# Tuning a minibinder against UPF0122 protein EII17_02085

The binder covered a mixed surface on UPF0122 protein EII17_02085, from Eubacteriales. At one end lay an acidic patch formed by a loop and its flanking helices. In the middle, the target's first helix presented hydrophobic side chains, and beyond these the site extended onto helices from later in the chain.

Target sequence: MEDFVRKSLLFDFYGELLTERQREVYRKYHAEDLSLGEIAEEYQVSRQAIYDLLKRCDKQLENYEQRLQLLSRFAAQKEKILQIRRLAEMQHSPEMTAIFKLTSEILDEL

The starting design was an 81-residue minibinder that met this surface mainly through the second of its three helices.

Starting sequence: LVEELAPMFYSFSEGVRIEGKALASAGLKKEAKRFVRASRVEFKKMMKKYIFYFPNPKDTRKIAKFFDEVVAEIEEIIAAN

In silico complex, binder last:
């Protein structure tokens, strides 16, 4: 999994556990693609201060995942549903078509 | 659906190349920078949405590398102007 995708998913699961300022900075950098310099100027701090804050956030989000495993469990569930859908696609019966549709609906809701 | 996902990412990246290089080459530096940022934001959203549809991480790594190369080409033109 690409690192920027992993960080975005961890933020979805655990971002509420960060401070409001940490969430704002993390979102600006990772989701909105602002540079360290742009964020530093906005908050009137050094680029190093923004970098250090982002690194602390990375570590905190990974620590939550290490303990709670919400992303890992979500990923495992999605992989199983995708496998079921692939198996249903290999046969062309009304039952397998219904299974394909149901698994597709579940994937869209997750 | 899965067989169409990789081509979708490459088509998106190629569209970004064409428009981004046109803006940068025309000397529209601010517009080119805004376009690159918006394109990067959209690329990240797409990759996040579809990441689990790619069982082989090599495929998503190649897609991301291709997009990064496109952005680098545009940014080089911006810097030259």
């Amino acid at each position: 999994m690409e690192d920027f995708v992993r960080k975005s998913l961890l933020f979805d699961f655990y971002g509420e556990l960060l401070t409001e300022r940490q969430r704002e900075v993390y979102r600006k950098y990772h989701a909105e693609d602002l540079s360290l310099g742009e964020i530093a100027e906005e908050y009137q701090v050094s680029r190093q201060a923004i970098y250090d804050l982002l690194k602390r956030c990375d570590k905190q989000l990974e620590n939550y995942e290490q303990r709670l495993q919400l992303l890992s469990r979500f990923a495992a569930q999605k992989e199983k549903i995708l496998q079921i859908r692939r198996l249903a696609e290999m046969q062309h019966s009304p039952e397998m078509t219904a299974i394909f549709k149901l698994t597709s609906e579940i994937l869209d809701e997750l | 659906l899965v067989e169409e996902l990789a081509p979708m990412f490459y088509s998106f990246s190629e569209g970004v190349r064409i428009e981004g290089k046109a803006l940068a080459s025309a000397g529209l530096k601010k517009e080119a920078k805004r376009f690159v940022r918006a394109s990067r934001v959209e690329f990240k959203k797409m990759m996040k949405k579809y990441i689990f549809y790619f069982p082989n991480p090599k495929d998503t790594r190649k897609i991301a590398k291709f997009f990064d190369e496109v952005v680098a080409e545009i940014e080089e033109i911006i810097a030259a102007n």

All structures and changes in binding described here came from computation, not experiment. Each candidate was built on, and compared with, the best design so far, called the template.

## The acidic patch and the target's N-terminus

The first candidate carried Arg37Tyr/Lys48Tyr, both in the binder's second helix. Arg37 had formed a salt bridge with target Glu38 and a hydrogen bond to the backbone of target Asp33. Lys48 had lain against target Ser8 and Leu9, hydrogen-bonding to the serine and pairing with target Asp12. In this variant, the binder's predicted hold on the target was far weaker, and no reliable binding pose emerged. Losing two positive charges opposite carboxylates was a likely cause, though neither mutation was tested alone.

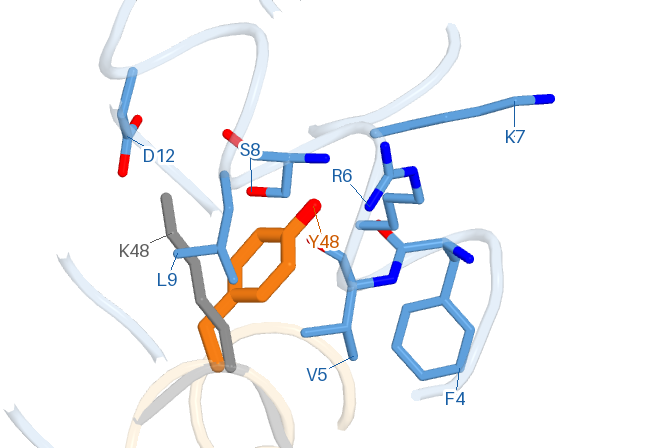
Lys48Tyr is overlaid on the earlier pose near target Ser8, Leu9 and Asp12, with the old side chain gray, the new one orange and target residues blue. Here and below, any dashes link polar atoms that lie close in one sampled model; some don't hold up in repeat predictions, and the text doesn't count them.

Leu1Val/Arg37Glu changed the binder's first residue, which only grazed target Arg85, and the arginine that reached target Asp33 and Glu38. The substitutions reduced predicted affinity sharply, leaving the binder's placement uncertain. A glutamate at position 37 was probably repelled by the acidic patch.

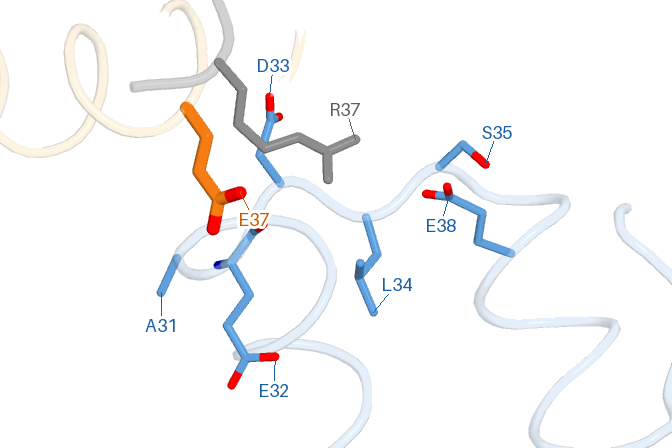
Arg37Glu is shown with target Glu32, Asp33 and Glu38.

In Ile18Lys/Arg61His, the first-helix isoleucine had made no lasting target contact, while Arg61, in the third helix, had hydrogen-bonded through its backbone to target Glu2. What the pair did to modelled binding was strengthen it greatly, and this candidate became the template. His61 kept the backbone bond, Lys18 found no steady partner, and binder Arg37 gained packing against target Asp33. These small differences did not explain so large a gain or reveal which mutation was responsible.

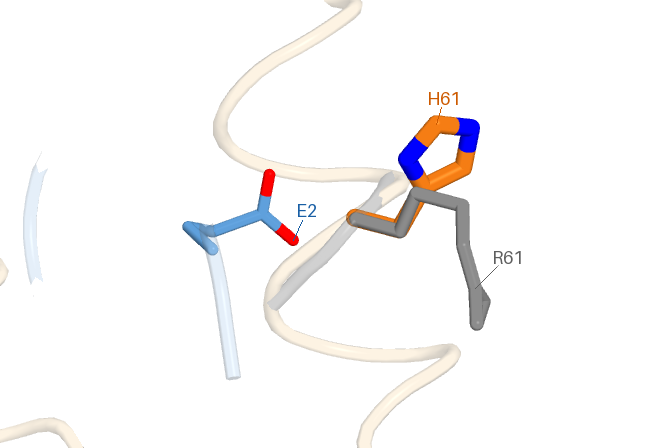
Arg61His is shown beside target Glu2.

## Along the binder's second helix

Phe43Leu/Ile51Val altered two hydrophobic residues that had rested on target Phe4 and Val5, respectively. The variant's computed grip was much weaker than the template's. Val51 still met Val5 and also reached target Met1, but Leu43 had no stable contact. Elsewhere, binder His61 added a hydrogen bond to target Glu2, and Arg37 lost its packing on target Asp33. The smaller side chains probably covered the hydrophobic surface less completely.

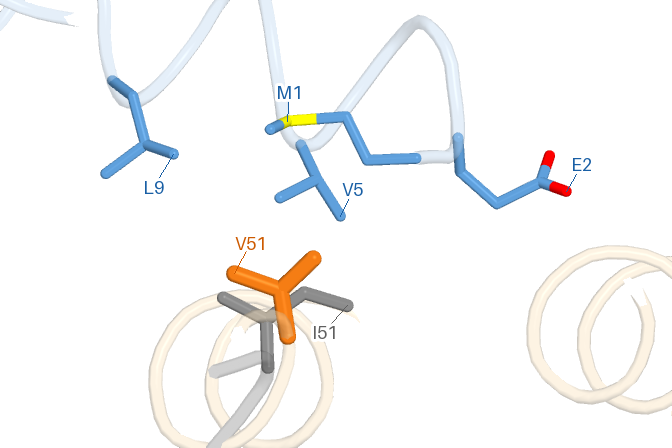
Ile51Val is shown with target Met1, Glu2, Val5 and Leu9.

Met47Asn replaced a methionine that lay across target Phe4 and Val5. This single substitution cut predicted affinity severely, and the complex could no longer be modelled with confidence. Short, polar asparagine was presumably a poor stand-in for a flexible nonpolar chain that could mould itself to both residues.

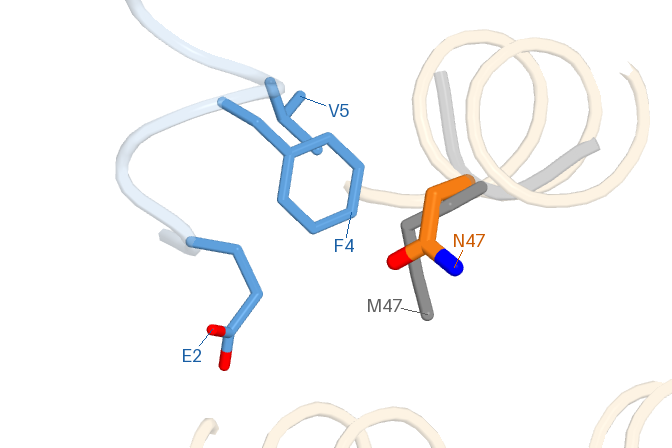
Met47Asn is shown with target Glu2, Phe4 and Val5.

Arg37Lys/Tyr53Val involved both ends of the binding face: the arginine at target Asp33 and Glu38, and a tyrosine that leaned on target Leu82. Their predicted effect was to weaken binding greatly, with no dependable pose to inspect. Lysine preserved the charge but may have lacked arginine's reach and hydrogen-bonding geometry. The loss of the tyrosine ring could also have been responsible.

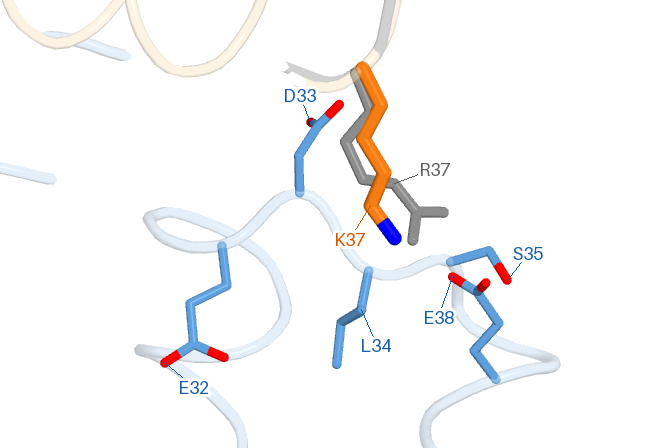
Arg37Lys is shown with target Glu32, Asp33 and Glu38.

Lys44Gln/Met47Leu changed the middle of the helix. Lys44 had touched target Phe4, hydrogen-bonded to the backbone of target His30 and formed a salt bridge with target Asp33, while Met47 had covered Phe4 and Val5. In this variant, the expected hold was far weaker. Leu47 retained both hydrophobic partners, but Gln44 kept only Phe4. Binder Phe43 also slipped off Phe4, although Lys48 gained contact with target Val5. The missing polar bonds offered a plausible explanation, and leucine's branched shape may have contributed.

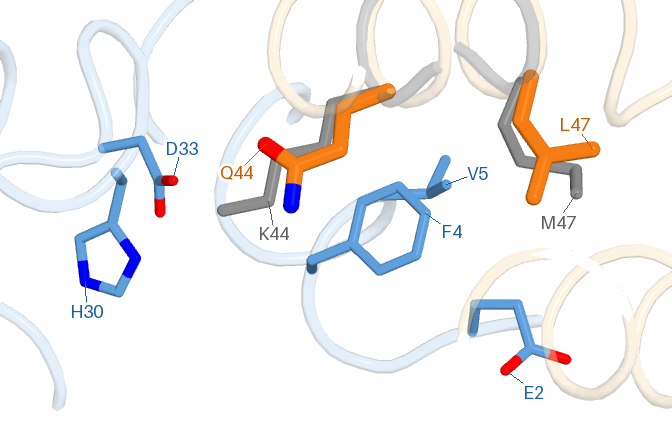
Lys44Gln/Met47Leu is shown with target Phe4, Val5, His30 and Asp33.

## The rim and the hydrophobic centre

Leu1Ser returned to the binder's N-terminus, where leucine had brushed target Arg85. The substitution enhanced predicted affinity and joined Ile18Lys/Arg61His in the template. Ser1 made no persistent contact, so the interface gave no clear reason. A small polar residue may simply have suited an exposed chain end.

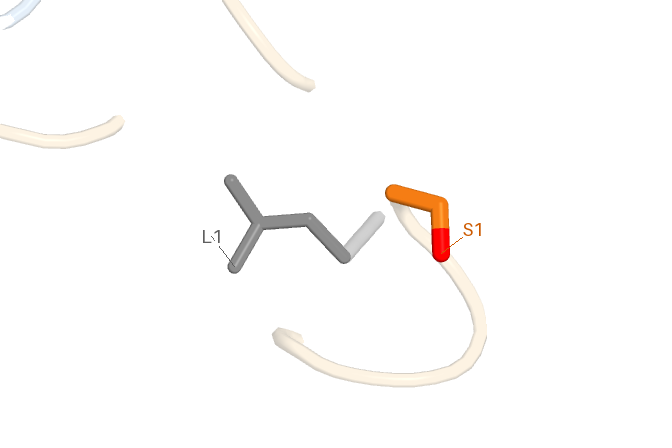
Leu1Ser is shown with the old binder laid onto the new pose and no target residue close enough to draw.

Arg37Gln/Ile51Val changed the arginine at target Asp33 and Glu38 together with an isoleucine that, in this template, touched target Met1 and Val5. What these mutations did to computed binding was weaken it. Gln37 stayed against Asp33 and hydrogen-bonded to the backbone of target Glu32, but the salt bridge was gone, and Val51 reached only Val5. Either the lost charge or the reduced packing could have accounted for the decline.

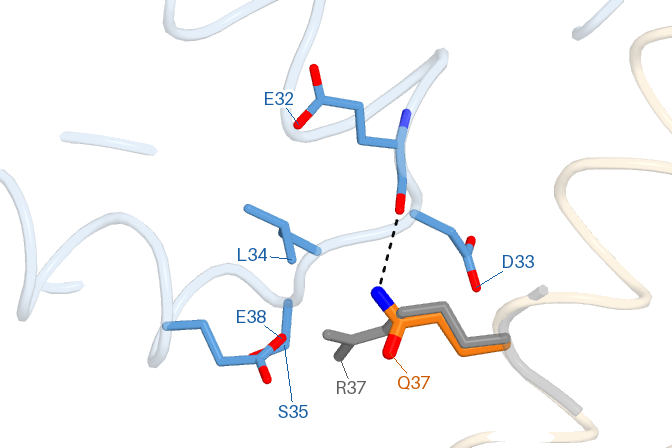
Arg37Gln is shown with target Glu32, Asp33 and Glu38.

Phe43Glu put a carboxylate where an aromatic ring had met target Phe4. The binder's modelled hold was weaker in this variant. Glu43 found no steady partner, which suggested, as Leu43 had, that a large ring was needed to reach Phe4 from here.

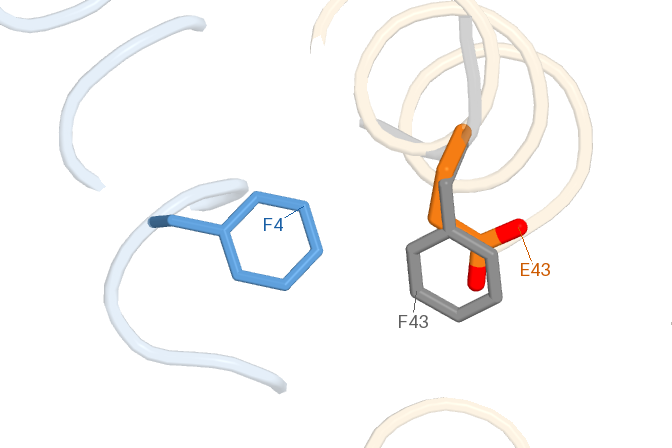
Phe43Glu is shown beside target Phe4.

Met47Gln exchanged the methionine on target Phe4 and Val5 for a polar residue of similar length. The substitution lowered predicted affinity by a large margin. Gln47 touched Phe4 but not Val5, and binder Phe43 lost its own contact with Phe4. Together with Met47Asn, this implied that nonpolar character mattered here and that length alone was insufficient.

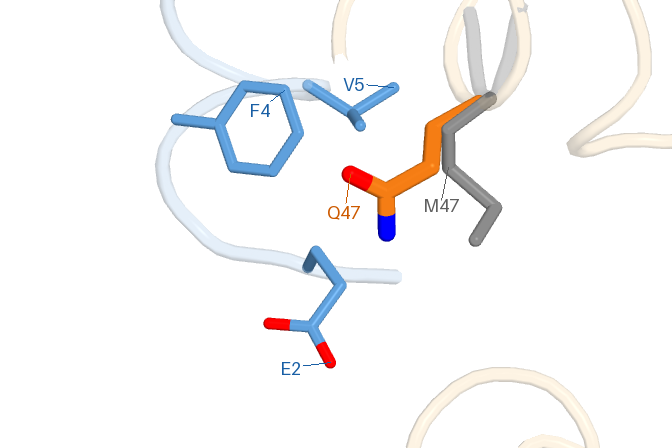
Met47Gln is shown with target Glu2, Phe4 and Val5.

## Around the target's aromatic residues

Phe52Leu altered a second-helix residue nestled among target Met1, Leu9, Phe74, Ala75 and Lys78. Its predicted effect was to weaken binding. Leu52 kept Phe74, Ala75 and Lys78 but lost Met1 and Leu9, while binder Tyr53 picked up contact with Lys78. The ring had apparently bridged two parts of the target that leucine could not span.

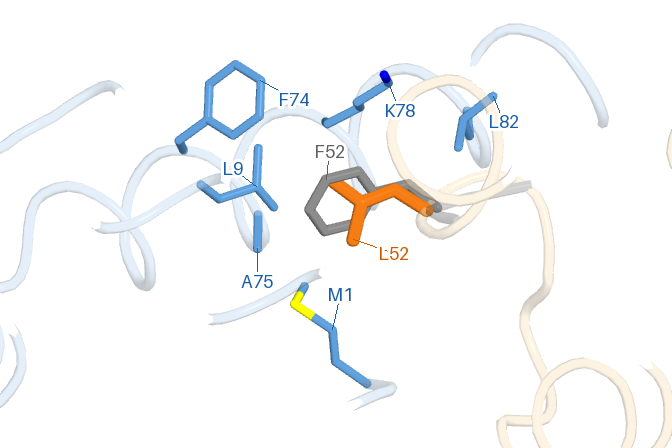
Phe52Leu is shown among target Met1, Leu9, Phe74, Ala75, Lys78 and Leu82.

Val41Thr/Phe43Tyr introduced hydroxyl groups at positions that had rested against target Glu32 and Phe4, respectively. In this variant, the computed hold was weaker. Tyr43 stayed on Phe4, and Thr41 traded its packing for a hydrogen bond to target Asp33. Binder Lys44 also gained packing on Asp33, and binder Thr60 touched and hydrogen-bonded to target Glu2, but binder Arg40 lost its salt bridge to Asp33. The new contacts may not have repaid that loss or the cost of stripping water from the hydroxyls.

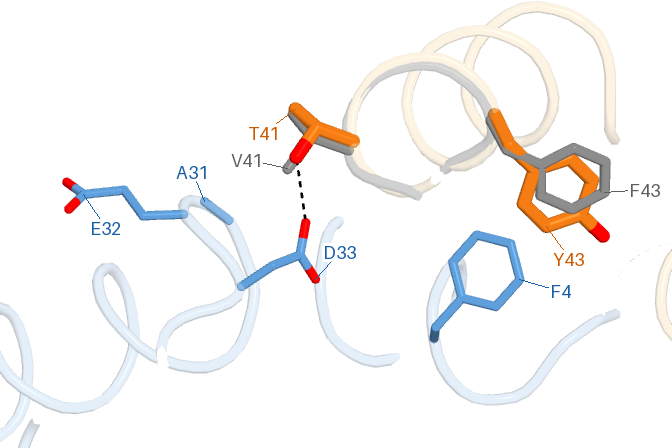
Val41Thr/Phe43Tyr is shown with target Phe4, Ala31, Glu32 and Asp33.

Phe52Lys placed a charged chain where the ring had linked target Met1 and Leu9 with Phe74, Ala75 and Lys78. The substitution reduced expected affinity greatly. Lys52 touched only target Lys78 and Leu107. Binder Tyr53 gained contact with Leu107 and a hydrogen bond to target Asp108, binder Ala64 met target Met1, and Phe43 left target Phe4. A charge was probably harder to accommodate in this largely nonpolar niche than leucine had been.

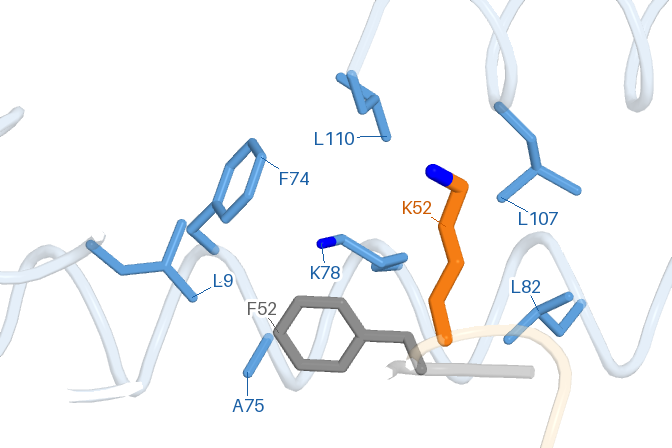
Phe52Lys is shown among target Leu9, Phe74, Lys78 and Leu107.

## Charged positions in and around the interface

Leu28Lys/Glu75Arg changed a loop residue and a third-helix residue of the binder, neither in regular contact with the target. What the pair did to predicted binding was strengthen it, and both mutations entered the template. Neither new side chain engaged the target, so direct contacts did not explain the gain. A more positive binder may have been better attracted to the acidic site.

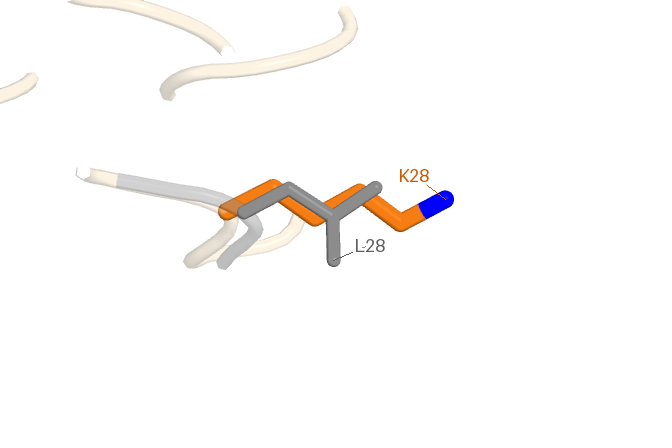
Leu28Lys is shown with no target residue near enough to draw.

In Arg40Glu/Thr60Lys, the second-helix arginine had lain against target Asp33 and formed a salt bridge with it, while the third-helix threonine had only skimmed target Glu2. The variant's predicted hold was far weaker, and its position on the target was unresolved. Repulsion between Glu40 and target Asp33 seemed the likeliest cause, although Thr60Lys could not be excluded.

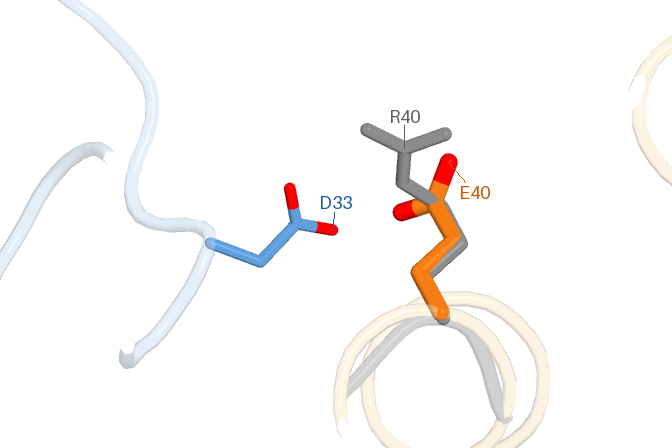
Arg40Glu is overlaid on the earlier pose beside target Asp33.

## The interface as a whole

The best design carried Leu1Ser/Ile18Lys/Leu28Lys/Arg61His/Glu75Arg. It was predicted to bind far better than the starting design, with a confidently modelled interface and an unchanged second helix.

Final sequence: SVEELAPMFYSFSEGVRKEGKALASAGKKKEAKRFVRASRVEFKKMMKKYIFYFPNPKDTHKIAKFFDEVVAEIREIIAAN

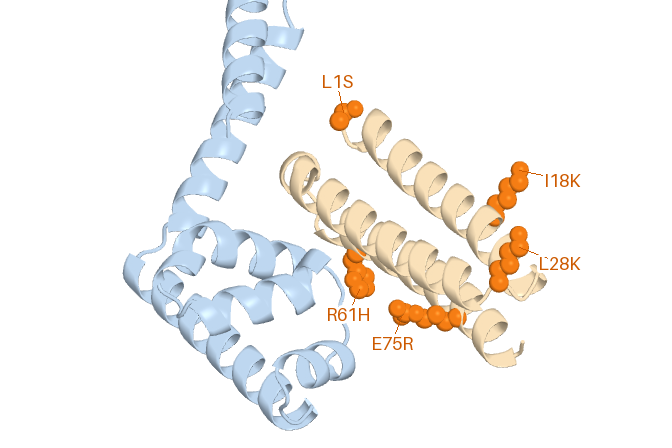
The final complex is shown with the target pale blue, the binder pale orange and side chains that differ from the start as orange spheres.

The predictions favored a binder that met the target's acidic residues with long, positive side chains: Arg37 for Glu38, Arg40 and Lys44 for Asp33, and Lys48 for Asp12. They also favored nonpolar cover from Phe43, Met47 and Ile51 over target Met1, Phe4 and Val5, with the ring of Phe52 spanning target Leu9 and Phe74. Single mutations supported the preferences at positions 43, 47 and 52, whereas the others rested on paired changes.

The changes to avoid, by these predictions, were neutralizing or reversing those positive charges and making the hydrophobic residues smaller or more polar. Even conservative swaps on this face appeared only in candidates with weaker computed binding. The predicted gains lay outside the second helix, in a small polar N-terminal residue and in paired mutations that included new positive side chains away from direct contact.